A histidine set in a helix, just beyond a strand flanked by cysteines, marks the binding site on this HNH domain-containing protein from Mycobacteriaceae. The partner is an 89-residue minibinder. All structures and outcomes here are computed: models of each interface are generated and scored, and nothing is measured.

Target sequence: MCEQLGCGATTDLTVDHIIPLTESPELAHEPLNCRVLCRRHNAMRQDHCTDEEREAVLAAIAARKARRARMA

Starting binder: SRYRFTLSYLNEESGEAGTVELGILDRPLSADEIAELAVSFFENNGYRIEIVMIFPIDESFFTINAYLIDEDGREDEELNIAITQIEIN

Co-folded model of the target and the binder:
């Protein structure tokens, strides 16, 4: 992918948890609970998520589980 | 007013990352239009993606969780995408 997209440096990006670890530590390593933020937005983030964000993340995890069960 | 758009991505599994300029438009885009912009960018570069989630962090910054889709139409690697739309001049 990198060779085709003309990759540049992304040193300003950080990974953040959508559902905070204080709320759901079991999701600490769940990729669907991660997002990338620039330095500015990472400094602005709050240690909570909206009900809409929480529902979206949990629904995505459940859908992935269901799809992978069908592939078994 | 004019808005400059950039796309940044990270594939945590492969460690591949990049940032590219998408162009300039005379208006800001909605979240749905931002998702379409991301899909079109990857397709123009030979990659199919499936948008899983899009979050407007503020009016200028959107985050997207997506899957790369392989030749069989199956979910492959996960992508973290950020798109900015910054007003200029």

At the outset, the binder's fourth and fifth strands hydrogen-bond to the target backbone at Cys34, while its third strand lies against target His41 and the helix bearing Ala56, Val57 and Ala60. Each candidate is compared with the baseline, the best design so far. Swaps always refer to binder residues.

Ile57→Leu is predicted to stabilize the complex. Both side chains rest against target His41, and binder Asn80 loses its hydrogen bond to the Cys34 backbone, so the contacts do not explain the gain. Leucine, which branches farther from the backbone, may simply fit better. It enters the baseline.

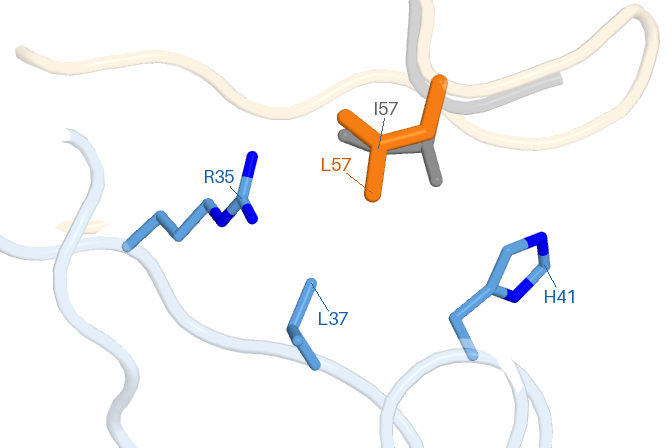
Ile57→Leu near target Arg35, Leu37 and His41, with the old side chain gray, the new one orange and target residues blue. In every panel, a dashed line is a polar contact in that particular model; a bond that most other predictions lack is treated as absent in the text.

With Ser8→Arg and Ile81→Thr, computed binding goes down sharply. Ser8 lay against target Leu13 and Ile81 grazed Val36, but the candidate has no reliable bound position. A bulky charge at 8 or a less hydrophobic strand at 81 could be responsible, and neither is kept.

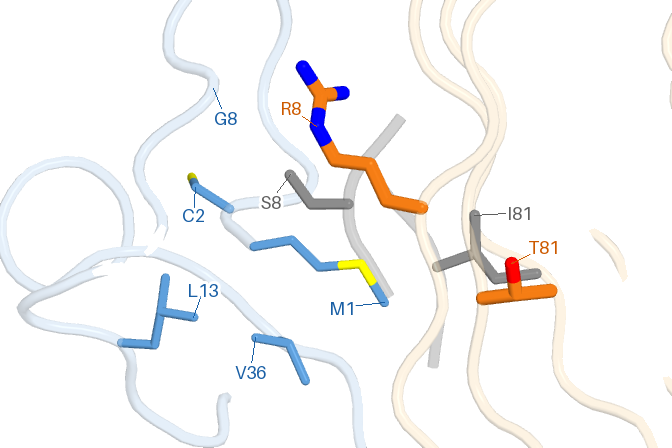
Ser8→Arg and Ile81→Thr with target Met1, Cys2, Gly8, Leu13 and Val36.

Glu16→Lys with Leu57→Lys gives a much lower predicted affinity. Glu16 had hydrogen-bonded to the backbone of target Met1, and Leu57 had covered His41. No convincing complex forms in the model. Lysine at 57 would bring positive charge near target Arg35, a plausible penalty, although the two swaps cannot be separated. The baseline stands.

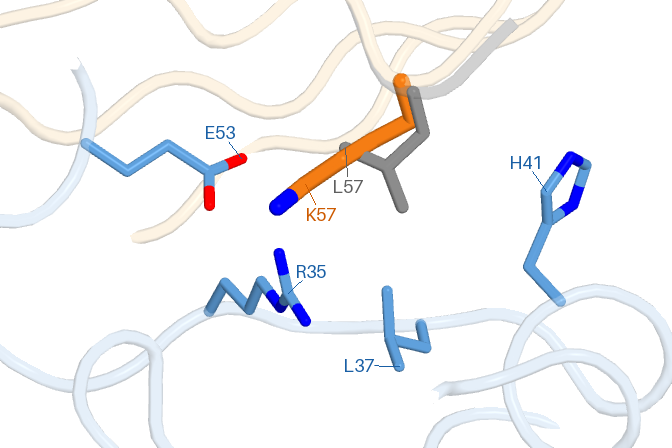
Leu57→Lys, laid onto the earlier design's pose, with target Arg35, Leu37, His41 and Glu53.

Glu75→Pro is superior by the score. This loop glutamate formed a salt bridge with target Arg67; proline gives up the charge pair but still leans on the arginine. Exposed salt bridges are often worth little, and a stiffer loop may more than repay the loss. Pro75 is carried forward.

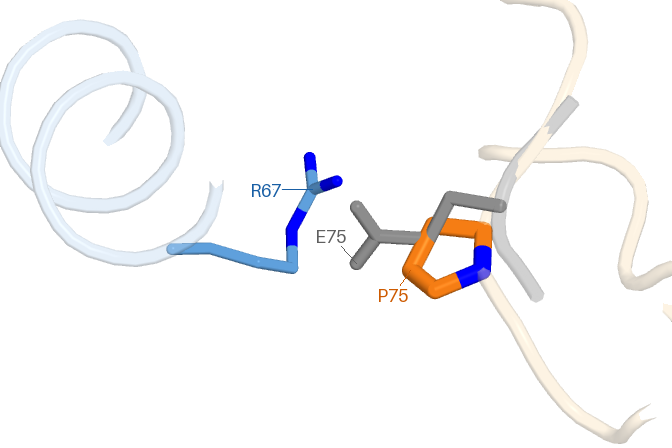
Glu75→Pro beside target Arg67.

Tyr47→Leu leaves computed binding essentially unchanged. The loop residue trades contact with target Met1 for contact with Leu5, apparently an even exchange of nonpolar surfaces. Tyr47 stays.

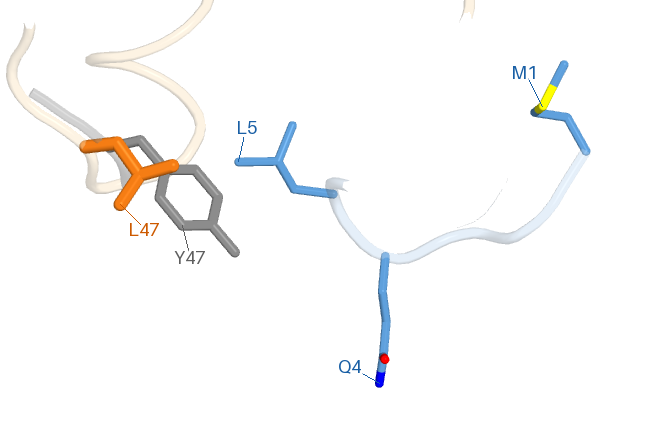
Tyr47→Leu with target Met1, Gln4 and Leu5.

Met53→Gln is predicted to destabilize the complex severely. Methionine sat on target Ala56, Val57 and Ala60, and without it the model cannot place the binder with confidence. Glutamine is similar in length, but this nonpolar patch probably offers its amide nothing to replace the water it sheds. The swap is dropped.

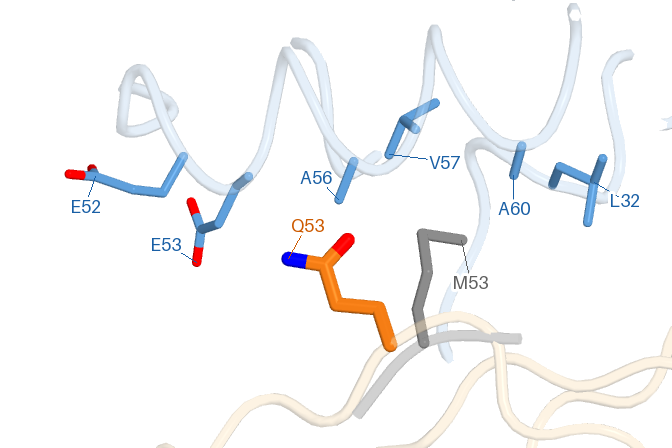
Met53→Gln with target Leu32, Glu52, Glu53, Ala56, Val57 and Ala60.

With Glu78→Val, predicted affinity is higher. Glutamate paired with target Arg64 but also sat near the like charge of Glu30. Valine keeps the contact with Pro31 and adds Leu32. Nearby, binder Asn65 gains a hydrogen bond to the Leu32 backbone, and binder Tyr67 settles against Leu32 and Arg64. Relief of repulsion and closer packing seem to outweigh the salt bridge, and Val78 joins the baseline.

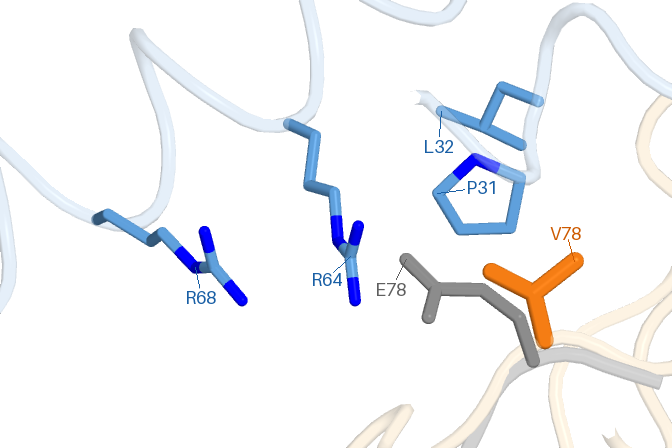
Glu78→Val with target Pro31, Leu32, Arg64 and Arg68.

Asn65→Leu is far inferior by the score. The asparagine hydrogen-bonded to the target backbone at Leu32 and Cys34. Leucine has a similar shape but no polar atoms in its side chain, so it likely leaves those backbone groups without partners. No dependable pose emerges, and Asn65 remains.

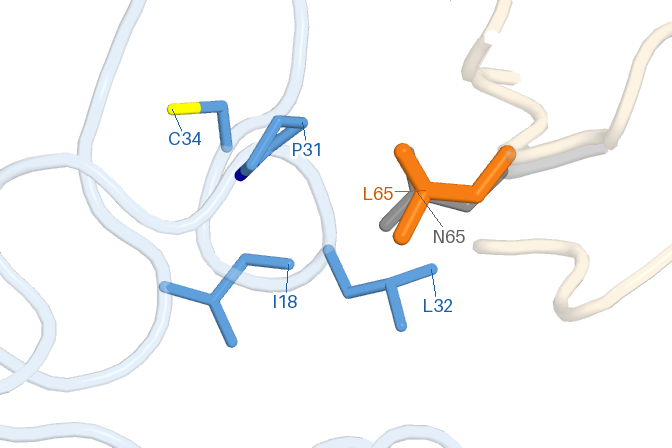
Asn65→Leu with target Ile18, Pro31, Leu32 and Cys34.

Glu16→Asn with Asn65→Gln has a neutral effect on predicted affinity. Position 16 now makes no lasting target contact with either residue. Gln65 loses the bond to Leu32 but keeps the one to Cys34, suggesting that the amide matters more than its exact reach. The baseline is unchanged.

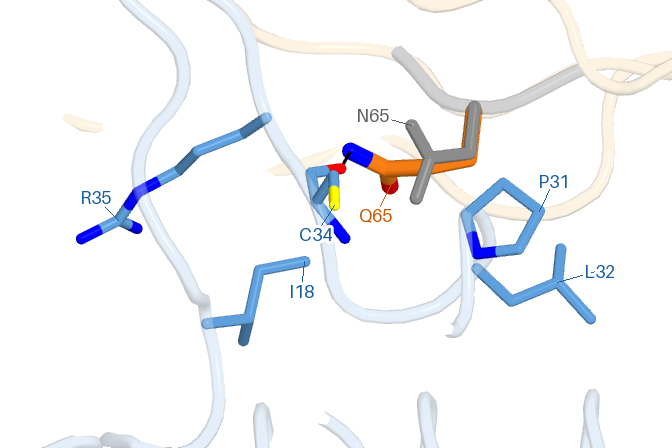
Asn65→Gln with target Ile18, Pro31, Leu32, Cys34 and Arg35.

Tyr9→Val, Tyr47→Asp and Thr63→Ser together send computed binding steeply down. Position 9 only brushes the target and 47 has no stable contact, before or after. Thr63 rested on target Arg35, whereas serine hydrogen-bonds to the Val36 backbone. The binder shifts, gaining salt bridges to Arg64 and Arg67 but losing packing against Leu13, Val36 and Glu53. The new polar contacts appear not to compensate, though no single swap can be blamed. All three are discarded.

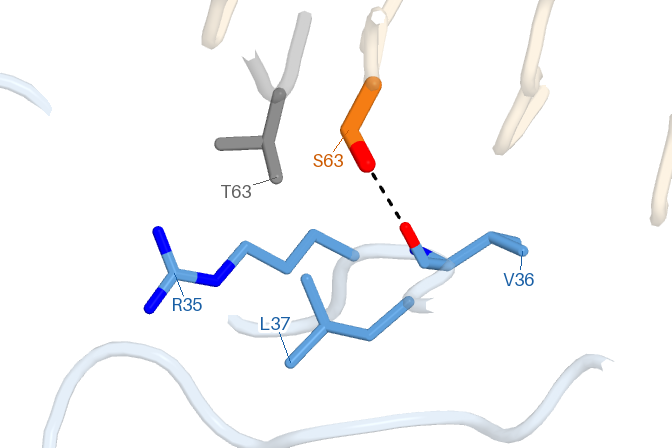
Thr63→Ser with target Arg35, Val36 and Leu37.

Glu16→Asp, Val52→Ile and Asp76→Pro score about level with the baseline. Asp16 reaches target Met1, and position 52 still skims Leu32 and Ala60. Proline at 76 contacts Arg67 but loses the backbone hydrogen bond to Arg64. Elsewhere, contacts appear at target Gln4 and Leu5 while others to Leu32, Arg67 and Met71 vanish. Gains and losses seem to cancel, and none of the swaps is adopted.

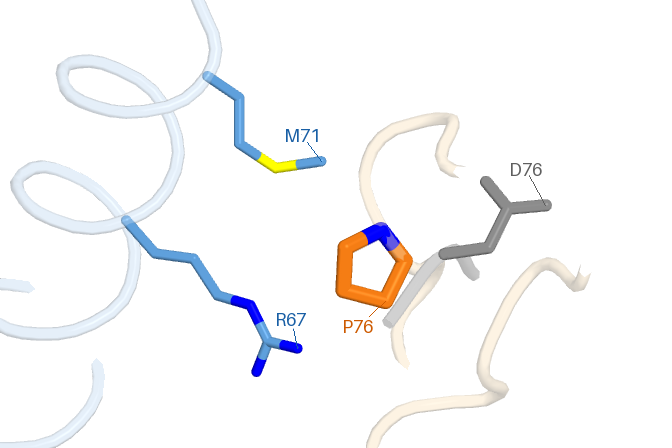
Asp76→Pro with target Arg67 and Met71.

Asn65→Phe, Leu68→Phe and Ile81→Val are predicted to destabilize the complex greatly. Leu68 had no regular target contact and Ile81 only a faint one with Val36. The model finds no trustworthy arrangement, and the likeliest cause is loss of the amide at 65, since leucine there did comparable damage alone. The baseline holds.

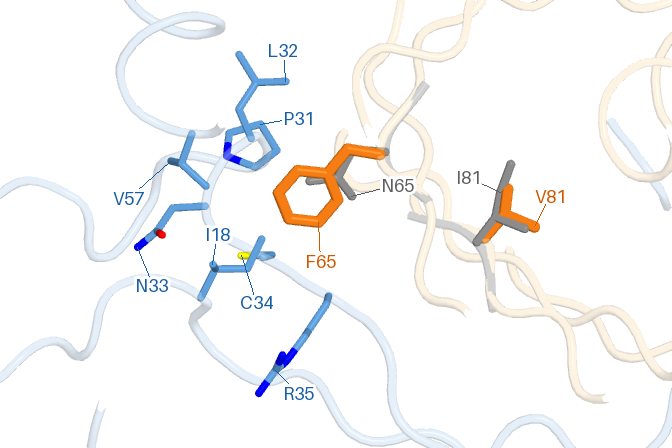
Asn65→Phe and Ile81→Val, laid onto the earlier design's pose, with target Ile18, Pro31, Leu32, Asn33, Cys34, Arg35 and Val57.

For Phe55→Leu, Leu57→Glu and Asp70→Asn, predicted affinity is lower. Leu55 keeps target Glu53 but exchanges Ala56 for Ile18, and position 70 stays clear of the target. Leu57, by now lying on Arg35 and Met44, gives way to a glutamate that pairs with Arg35 but approaches the like charge of Glu53. Other contacts appear, while packing on target Leu13, Leu32 and Val36 is lost. With opposite charges nearby, position 57 may be best left neutral, though these swaps are not tested separately. They are set aside.

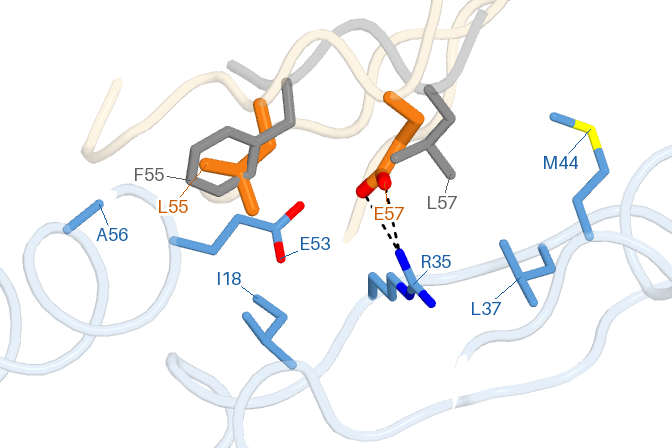
Leu57→Glu and Phe55→Leu with target Ile18, Arg35, Leu37, Met44, Glu53 and Ala56.

With Val20→Phe and Asn80→Leu, computed binding goes up. Val20 hardly reached target Cys2, whereas phenylalanine covers Gln4 and Leu5. Leu80 gives up hydrogen bonds to the Pro31 and Cys34 backbone and instead lies along Cys34, Arg35 and Val36. The binder repositions: Leu57 moves from Arg35 back to His41, and binder Asp58 leaves Met44 to bond with His41 and Arg40. Added nonpolar contact plausibly helps, with the credit shared. Both swaps are kept.

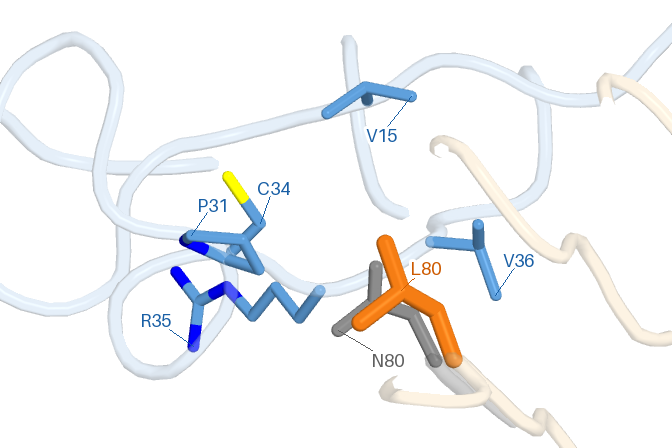
Asn80→Leu with target Val15, Pro31, Cys34, Arg35 and Val36.

Met53→Gln, tried on this newer baseline, makes predicted affinity far lower. Methionine was touching target Ala56 and Val57, and glutamine again leaves the binder without a well-defined position. The repeat supports a need for nonpolar character here, and the swap is rejected.

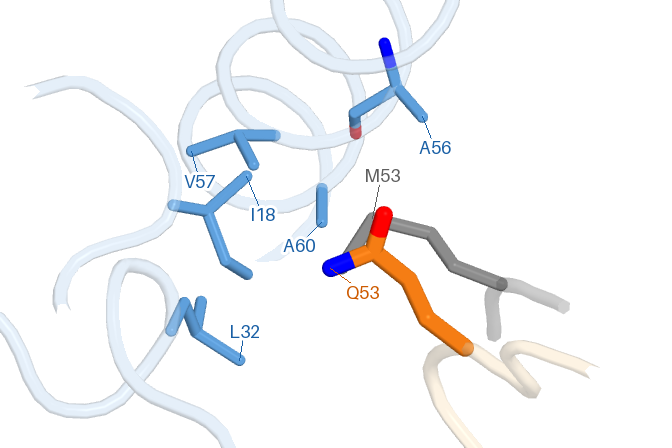
Met53→Gln with target Ile18, Leu32, Ala56, Val57 and Ala60.

Glu12→Met with Met53→Phe is predicted to stabilize the complex. Met12 extends a loop contact with target Cys34 to include Pro31. Phe53 spreads beyond Ala56 and Val57 to Ile18 and Ala60. Binder Phe55 also reaches Glu52 and binder Asp76 gains a backbone bond to Arg64, while Asn65 loses one to Pro31. Both swaps enlarge hydrophobic contact, so either may contribute, and both enter the baseline.

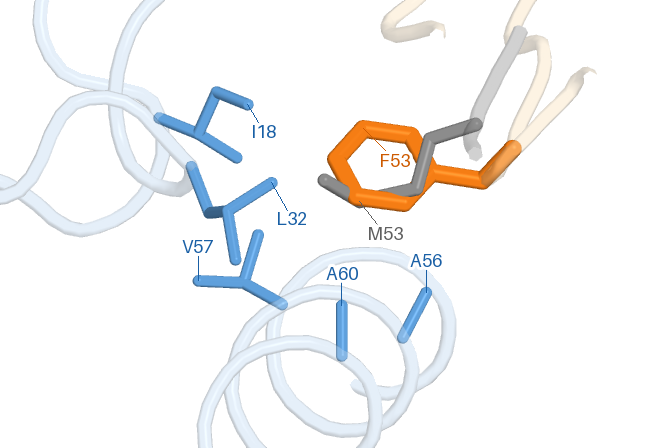
Met53→Phe with target Ile18, Leu32, Ala56, Val57 and Ala60.

Pro56→Lys, Phe61→Tyr and Thr84→Ser are together superior by the score. Positions 56 and 84 make no persistent target contact in either form. Tyr61 preserves the ring's packing on target Leu37, Cys38 and His41 and adds hydrogen bonds to the Val36 and Cys38 backbone. Its hydroxyl is the most evident explanation, although removing proline from a strand could also help. All three are retained.

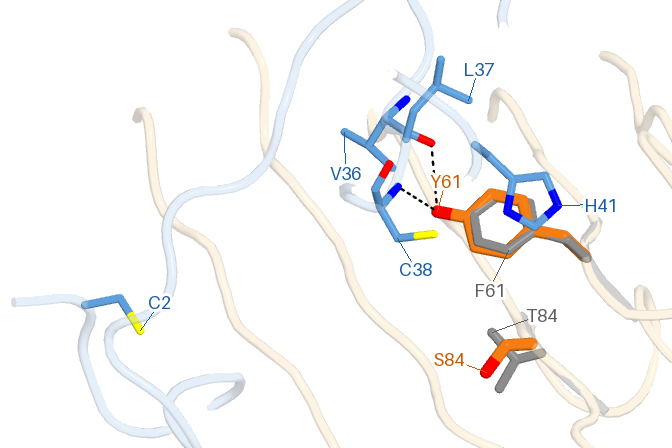
Phe61→Tyr and Thr84→Ser with target Cys2, Val36, Leu37, Cys38 and His41.

This candidate is the best overall, with a confidently modelled interface and much higher predicted affinity than the start. It carries Glu12→Met, Val20→Phe, Met53→Phe, Pro56→Lys, Ile57→Leu, Phe61→Tyr, Glu75→Pro, Glu78→Val, Asn80→Leu and Thr84→Ser.

Final binder: SRYRFTLSYLNMESGEAGTFELGILDRPLSADEIAELAVSFFENNGYRIEIVFIFKLDESYFTINAYLIDEDGRPDEVLLIAISQIEIN

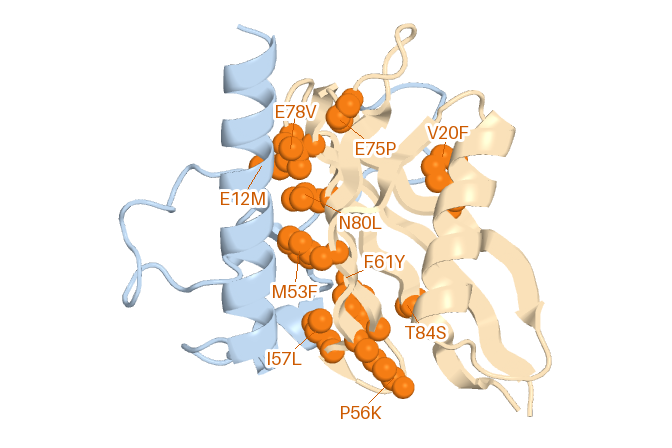
The whole final complex, with the target pale blue, the binder pale orange and side chains that differ from the start as orange spheres.

Against this target, the predictions favor hydrophobic packing around a few hydrogen bonds to exposed backbone. Binder position 53 prefers a large nonpolar side chain over target Ile18, Ala56, Val57 and Ala60, with Phe55 alongside. Position 65 calls for an amide facing the Cys34 backbone. Leu57, Asp58 and Tyr61 surround target His41, the tyrosine also bonding to the backbone at Val36 and Cys38. Val78, Leu80 and Met12 supply nonpolar cover from target Pro31 to Val36, and proline suits loop position 75 beside Arg67.

The predictions disfavor glutamine at 53, nonpolar residues at 65 and, less certainly, charge at 57. They also give little reason to preserve a salt bridge for its own sake: at both 75 and 78, an uncharged residue that packs against the target scores better.